User: The target is a PepSY domain-containing protein from Alphaproteobacteria, and the binder is a nanobody. Where do they meet?

Target: MVTAEPSRGPVFIAGDQPVTEDQLRQKLQSDGWSNVQIVRDGRYLEAIGSKSGQTTKVSVDAQTGRLRSADDDDED

Starting nanobody: EVQLVESGGGLVKPGGSLRLSCAASGFTIRPNTMAWFRQAPGKEREFVSAIFRGASGISADSVKGRFTISRDNAKNSLYLQMNSLRAEDTAVYYCAAVREGGYEISFGYWGQGTLVTVSS

The predicted pose of the binder on its target:
Amino acid sequence: MVTAEPSRGPVFIAGDQPVTEDQLRQKLQSDGWSNVQIVRDGRYLEAIGSKSGQTTKVSVDAQTGRLRSADDDDED
Amino acid sequence: EVQLVESGGGLVKPGGSLRLSCAASGFTIRPNTMAWFRQAPGKEREFVSAIFRGASGISADSVKGRFTISRDNAKNSLYLQMNSLRAEDTAVYYCAAVREGGYEISFGYWGQGTLVTVSS
């Protein structure tokens, strides 16, 4: 069995279940984001919204709830 | 030096269509995410549509079903097909790309913009 070390990013959405768009939207809104738009791109949820007057993007691994850096290559 | 150059803006009547183009050059590595933003007179710049590495895209609710984002990696170009245009779509449209690195990332590269006017 493969022990994955897939993402080094911090946990953004904690939990045992795969992350949903609604969970990510609620988390972002509670963190001060507005105008949040989310799409699933493979195993990642890609989100864009406004935070502190700046349009901001995050990428979240839907299976682990961890953030992914924009520099990281996907490992599929 | 990174450059993003928009073109294709103009005057169009309500219900019409336009296609915007953005030529990108000078990137050391191709950005994973590119997007279109717009700024209407007296308003803050707002997100319109983005396209991600896997070619999935998202669009603001106000333009869903009317605007389609695409990119041509071989030509280093980003496109926005705008259909069923309305007066509220009048704005300067900007091409943008994310910076390298980080987890919460802003769009750090911007073009100069192309004006779209939707008027009778």

Reply: The nanobody lies across the target's strands and adjoining loops, mainly using CDR2, CDR3 and part of its framework. All structures and binding changes here are computed predictions, not measurements. Numbering runs sequentially along each chain, without an antibody scheme.

User: Take the best design so far as the parent each time. What does p.Ile105Tyr in CDR3 do?

Reply: It is predicted to leave binding about the same. Both residues form a backbone hydrogen bond with target Lys57 and touch Ala70. Tyrosine adds packing against target Lys57 and Ser69 and hydrogen bonds to the Arg68 and Ala70 backbone, without evident benefit. The parent stays.

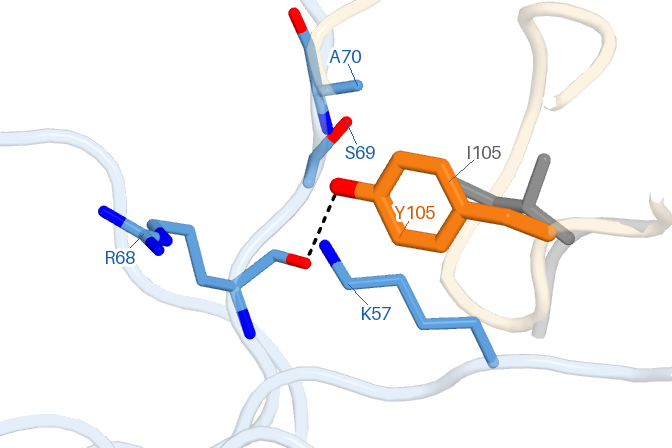
The p.Ile105Tyr edit, with the old side chain gray, the new one orange, and target Lys57, Arg68, Ser69 and Ala70 blue. The close-ups each come from a single predicted structure, whose polar contacts are dashed; some don't hold up in repeat predictions, and the text doesn't count them.

User: And p.Ile105Tyr together with p.Phe52Met in CDR2?

Reply: Predicted binding holds steady, so neither is kept. Methionine retains phenylalanine's contacts with target Glu46 and Lys57 but loses Val39 and Ile48. Tyrosine again bonds to the target's loop backbone, while binder Glu104 leaves target Trp33.

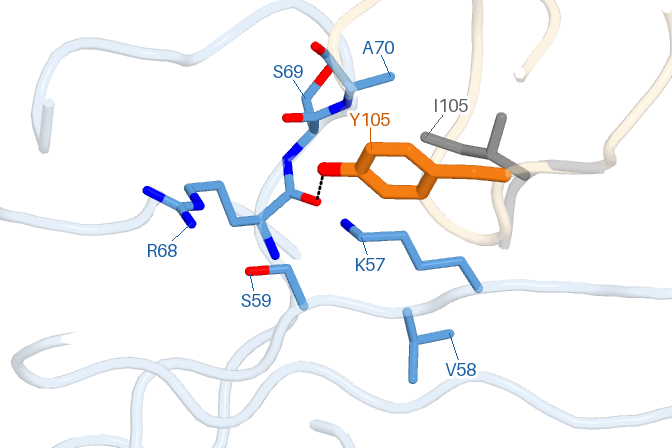
The p.Ile105Tyr edit beside target Lys57, Arg68, Ser69 and Ala70.

User: What about p.Gly101Lys in CDR3?

Reply: Binding is predicted to stay level, and glycine remains. Its backbone hydrogen bond to target Asp71 gives way to lysine packing there, without a salt bridge. Binder Phe107 also loses target Ile48.

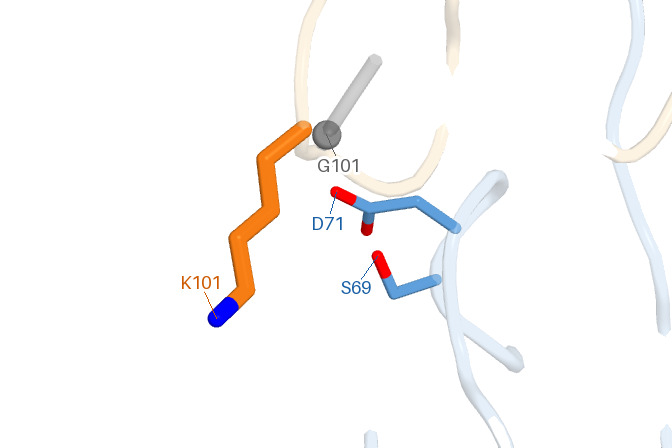
The p.Gly101Lys edit with target Ser69 and Asp71.

User: And p.Gly101Arg?

Reply: This too is predicted to change little and is dropped. Arginine loses the backbone bond and only grazes target Asp71, so neither positive side chain seems to exploit that nearby acid.

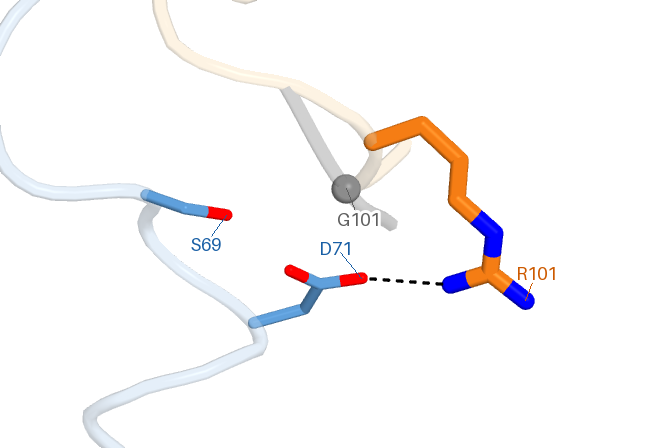
The p.Gly101Arg edit with target Ser69 and Asp71.

User: How does p.Arg99Tyr in CDR3 fare?

Reply: The design is predicted to match the parent, which stays. Arginine brushes target Ala70, whereas tyrosine has no stable partner. Elsewhere, CDR3 gains contacts with target Trp33, Gln54 and Thr56, perhaps offset by binder Ser56 losing target Asp41.

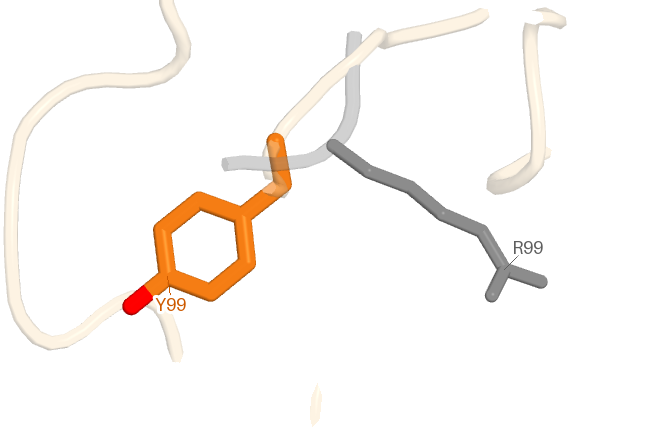
The p.Arg99Tyr edit, with no target residue near enough to draw.

User: What does p.Arg53His in CDR2 do?

Reply: Predicted binding is similar, so arginine stays. It skims target Asp41 and Asp73, while histidine rests against Asp73, which also gains a hydrogen bond from binder Asn32.

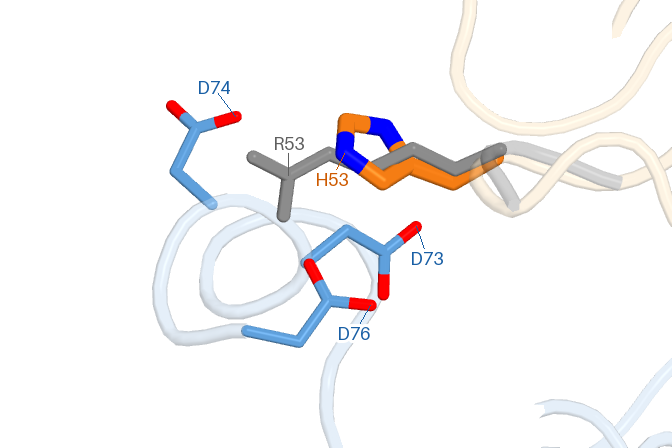
The p.Arg53His edit with target Asp73, Asp74 and Asp76.

User: And p.Ile105Gln in CDR3?

Reply: It is predicted to strengthen binding, and this design becomes the parent. Glutamine keeps isoleucine's backbone bond to target Lys57 and its packing against Ala70, so the contacts don't explain the gain. A flexible polar side chain may suit this spot better than isoleucine or bulky tyrosine.

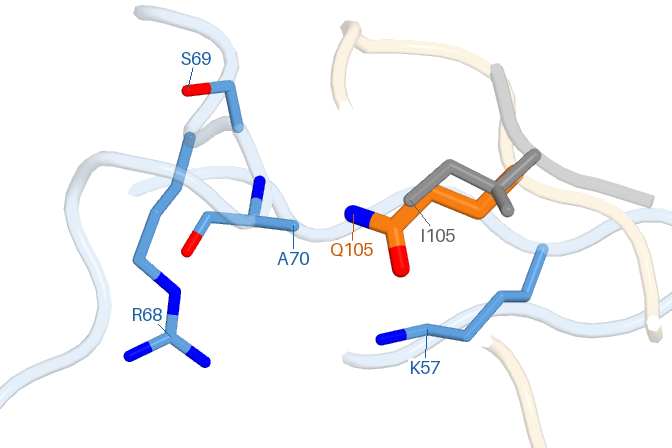
The p.Ile105Gln edit with target Lys57, Arg68, Ser69 and Ala70.

User: What about p.Asn32Arg in CDR1 with p.Tyr103Ile in CDR3?

Reply: Together they are predicted to make little difference, and neither carries forward. Arginine loses asparagine's faint contacts with target Lys57 and Arg68. Tyrosine spans target Gly9, Pro10 and Leu67 through Ser69, while isoleucine reaches only Leu67, suggesting that the ring's broad coverage is dispensable.

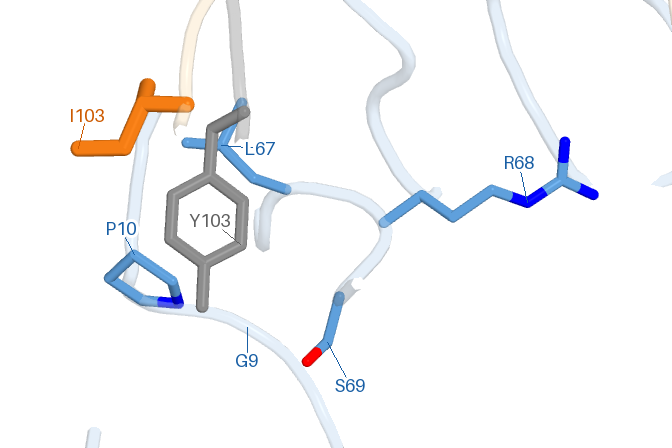
The p.Tyr103Ile edit with target Gly9, Pro10, Leu67, Arg68 and Ser69.

User: And p.Ala55Arg in CDR2?

Reply: No real change in binding is predicted, so alanine stays. Both residues merely graze target Asp41, and the added charge forms no salt bridge.

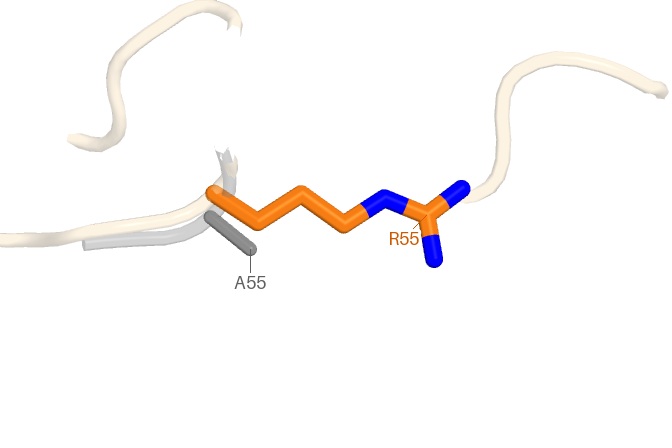
The p.Ala55Arg edit, with no target residue close enough to show.

User: What does p.Arg30Lys in CDR1 do?

Reply: It is predicted to leave binding as it is and is not kept. The charge is conserved, and neither side chain engages the target steadily.

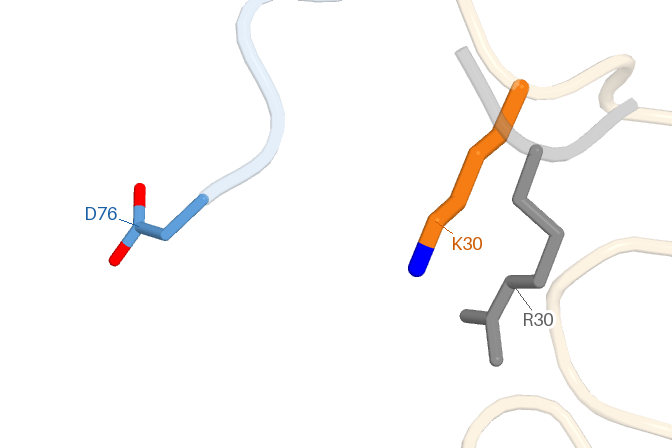
The p.Arg30Lys edit with target Asp76.

User: How about p.Ile58Leu in CDR2 with p.Glu104Leu in CDR3?

Reply: The pair is predicted to weaken binding and is dropped. Binder Leu58 keeps target Gln37 and Val39 but loses Ile38. Binder Leu104 keeps target Val58, trades Trp33 for Thr56 and cannot form glutamate's salt bridge to Lys51. That lost charge pairing is a plausible cause, though this design cannot separate the edits.

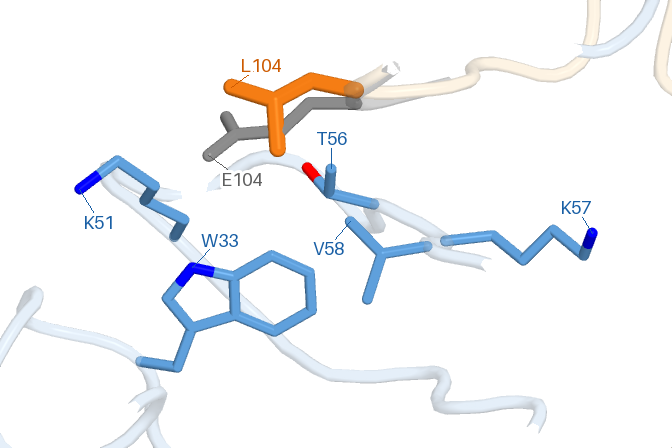
The p.Glu104Leu edit with target Trp33, Lys51, Thr56 and Val58.

User: And p.Ser59Tyr in CDR2?

Reply: This edit is predicted to diminish binding, so serine remains. Its backbone hydrogen bond to target Gln37 becomes a glancing contact, and binder Val98 loses target Lys57. The larger ring may disturb how the nanobody sits.

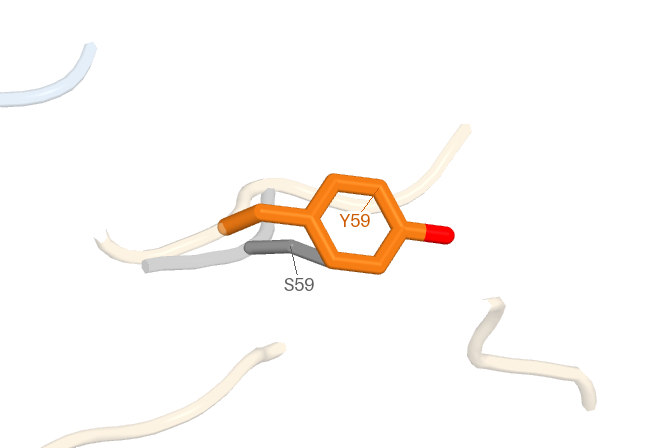
The p.Ser59Tyr edit, with no target residue within drawing range.

User: What happens with p.Phe107Leu in CDR3?

Reply: Leucine is predicted to weaken binding and is not kept. Phenylalanine lies against target Thr55, whereas leucine finds no lasting contact. The nanobody shifts, gaining some packing elsewhere, but its Thr33 and Phe52 lose contacts with target Lys57. The ring may help hold the orientation.

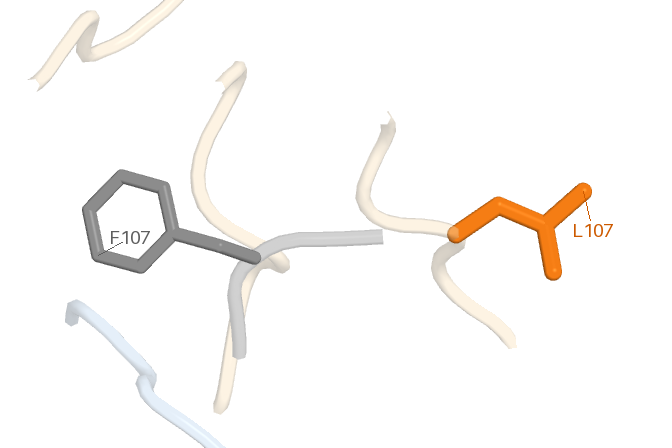
The p.Phe107Leu edit, with the old binder overlaid on the new pose and no target residue near enough to draw.

User: And p.Pro31Arg in CDR1 with p.Ser106Thr in CDR3?

Reply: The combination is predicted to boost binding, and both enter the parent. Arginine reaches target Asp73, where proline had no steady partner. Serine only brushes target Gln54 and Thr55, while threonine settles against Gln54 and Thr56. Positive charge may suit the acidic tail, and the extra methyl may improve packing, but neither edit can take sole credit.

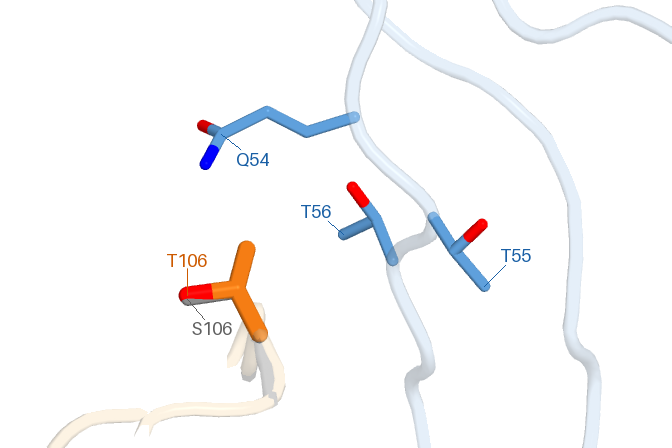
The p.Ser106Thr edit with target Gln54, Thr55 and Thr56.

User: What about p.Gly101Met in CDR3?

Reply: Predicted binding hardly moves, so glycine stays. It lightly touches target Ala70, and methionine makes no stable contact. As with lysine and arginine, extra length seems to add nothing.

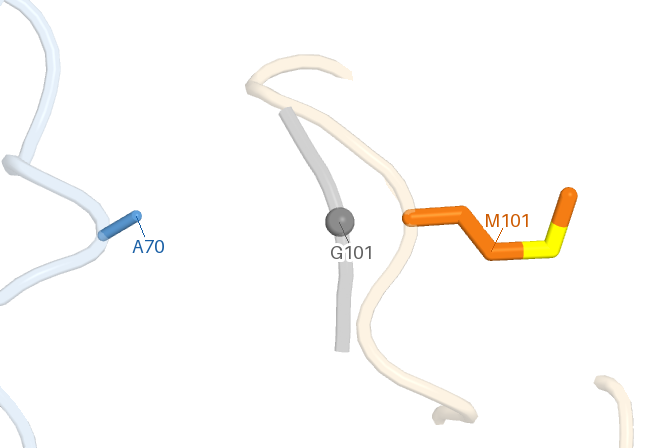
The p.Gly101Met edit with target Ala70.

User: How does p.Ser56Ile in CDR2 fare?

Reply: It is predicted to diminish binding and is dropped. Isoleucine still lies against target Val39 and Asp41, but serine's hydrogen bonds to Asp41 and the Arg40 backbone disappear. This polar spot probably favors a small hydroxyl side chain.

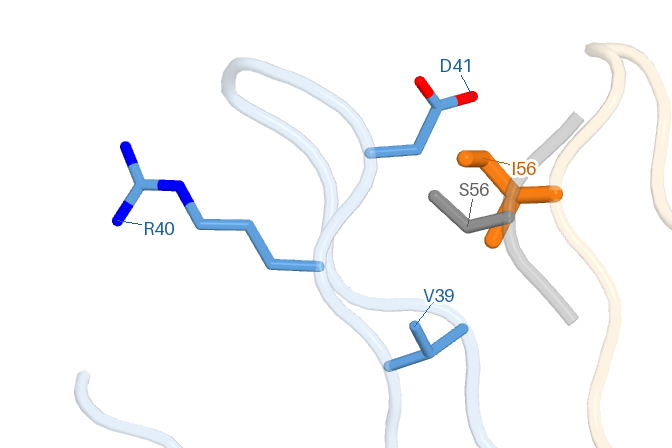
The p.Ser56Ile edit with target Val39, Arg40 and Asp41.

User: And p.Ile58Leu alone?

Reply: Binding is predicted to remain similar, and the parent stands. Both isomers cover target Gln37, Ile38, Val39 and Ile48. This points to p.Glu104Leu as the likelier cause of the earlier pair's loss, although the parent differs.

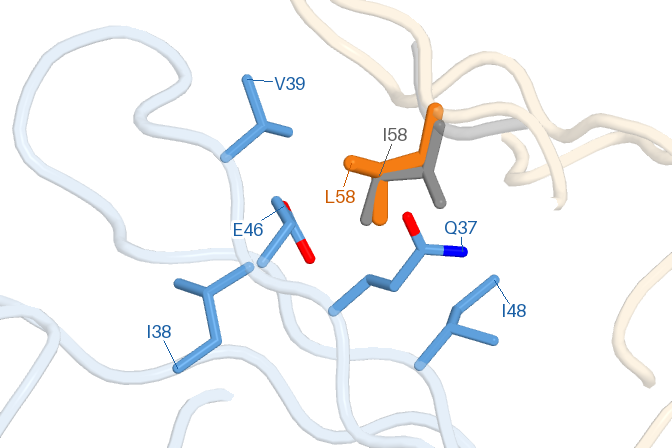
The p.Ile58Leu edit with target Gln37, Ile38, Val39 and Ile48.

User: What does p.Gly57Thr in CDR2 do?

Reply: Threonine is predicted to strengthen binding and joins the parent. Both residues scarcely reach target Val39, so contacts offer no explanation. Replacing flexible glycine might steady the backbone between binder Ser56 and Ile58.

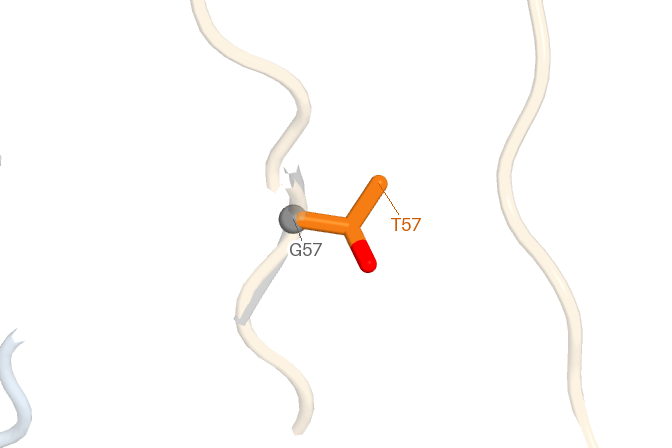
The p.Gly57Thr edit, with no target residue close enough to show.

User: And p.Arg31Lys in CDR1?

Reply: It is predicted to leave binding about level, so arginine stays. In this parent, arginine forms a salt bridge with target Glu75. Lysine has no steady partner, while the backbone of binder Ala55 gains a hydrogen bond to target Asp41. The bridge therefore seems inessential.

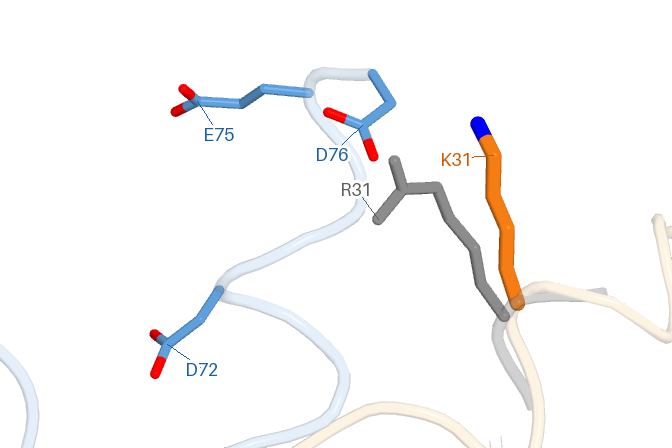
The p.Arg31Lys edit with target Asp72, Glu75 and Asp76.

User: Which design ranks highest overall?

Reply: The one carrying p.Pro31Arg, p.Gly57Thr, p.Ile105Gln and p.Ser106Thr: EVQLVESGGGLVKPGGSLRLSCAASGFTIRRNTMAWFRQAPGKEREFVSAIFRGASTISADSVKGRFTISRDNAKNSLYLQMNSLRAEDTAVYYCAAVREGGYEQTFGYWGQGTLVTVSS

Together these edits are predicted to strengthen binding greatly over the start, with moderate confidence in the modelled interface.

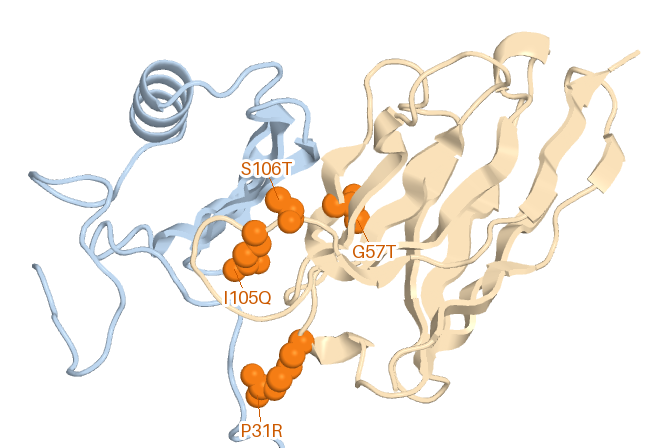
The whole final complex, with the target pale blue, the binder pale orange and side chains differing from the start as orange spheres.

User: What does this target want from a binder?

Reply: The predictions favor hydrophobic cover across its strands, flanked by specific polar contacts. Binder Phe37, Phe47, Phe52, Ile58 and Phe107 supply that cover, with leucine tolerated at 58 but the aromatic ring preferred at 107. In CDR2, they favor small Ser56 and Ser59, bonding to target Asp41 and Gln37 respectively, plus threonine at 57. In CDR3, they favor Gln105 alongside the target's Lys57 backbone and probably an acid at 104 facing target Lys51. Binder Arg31 and Thr106 are favored as a pair.

They argue against isoleucine at binder position 56, tyrosine at 59, and leucine at 107 or, probably, 104. Simply adding positive charge near target acids, at binder position 55 or 101, brings no predicted gain.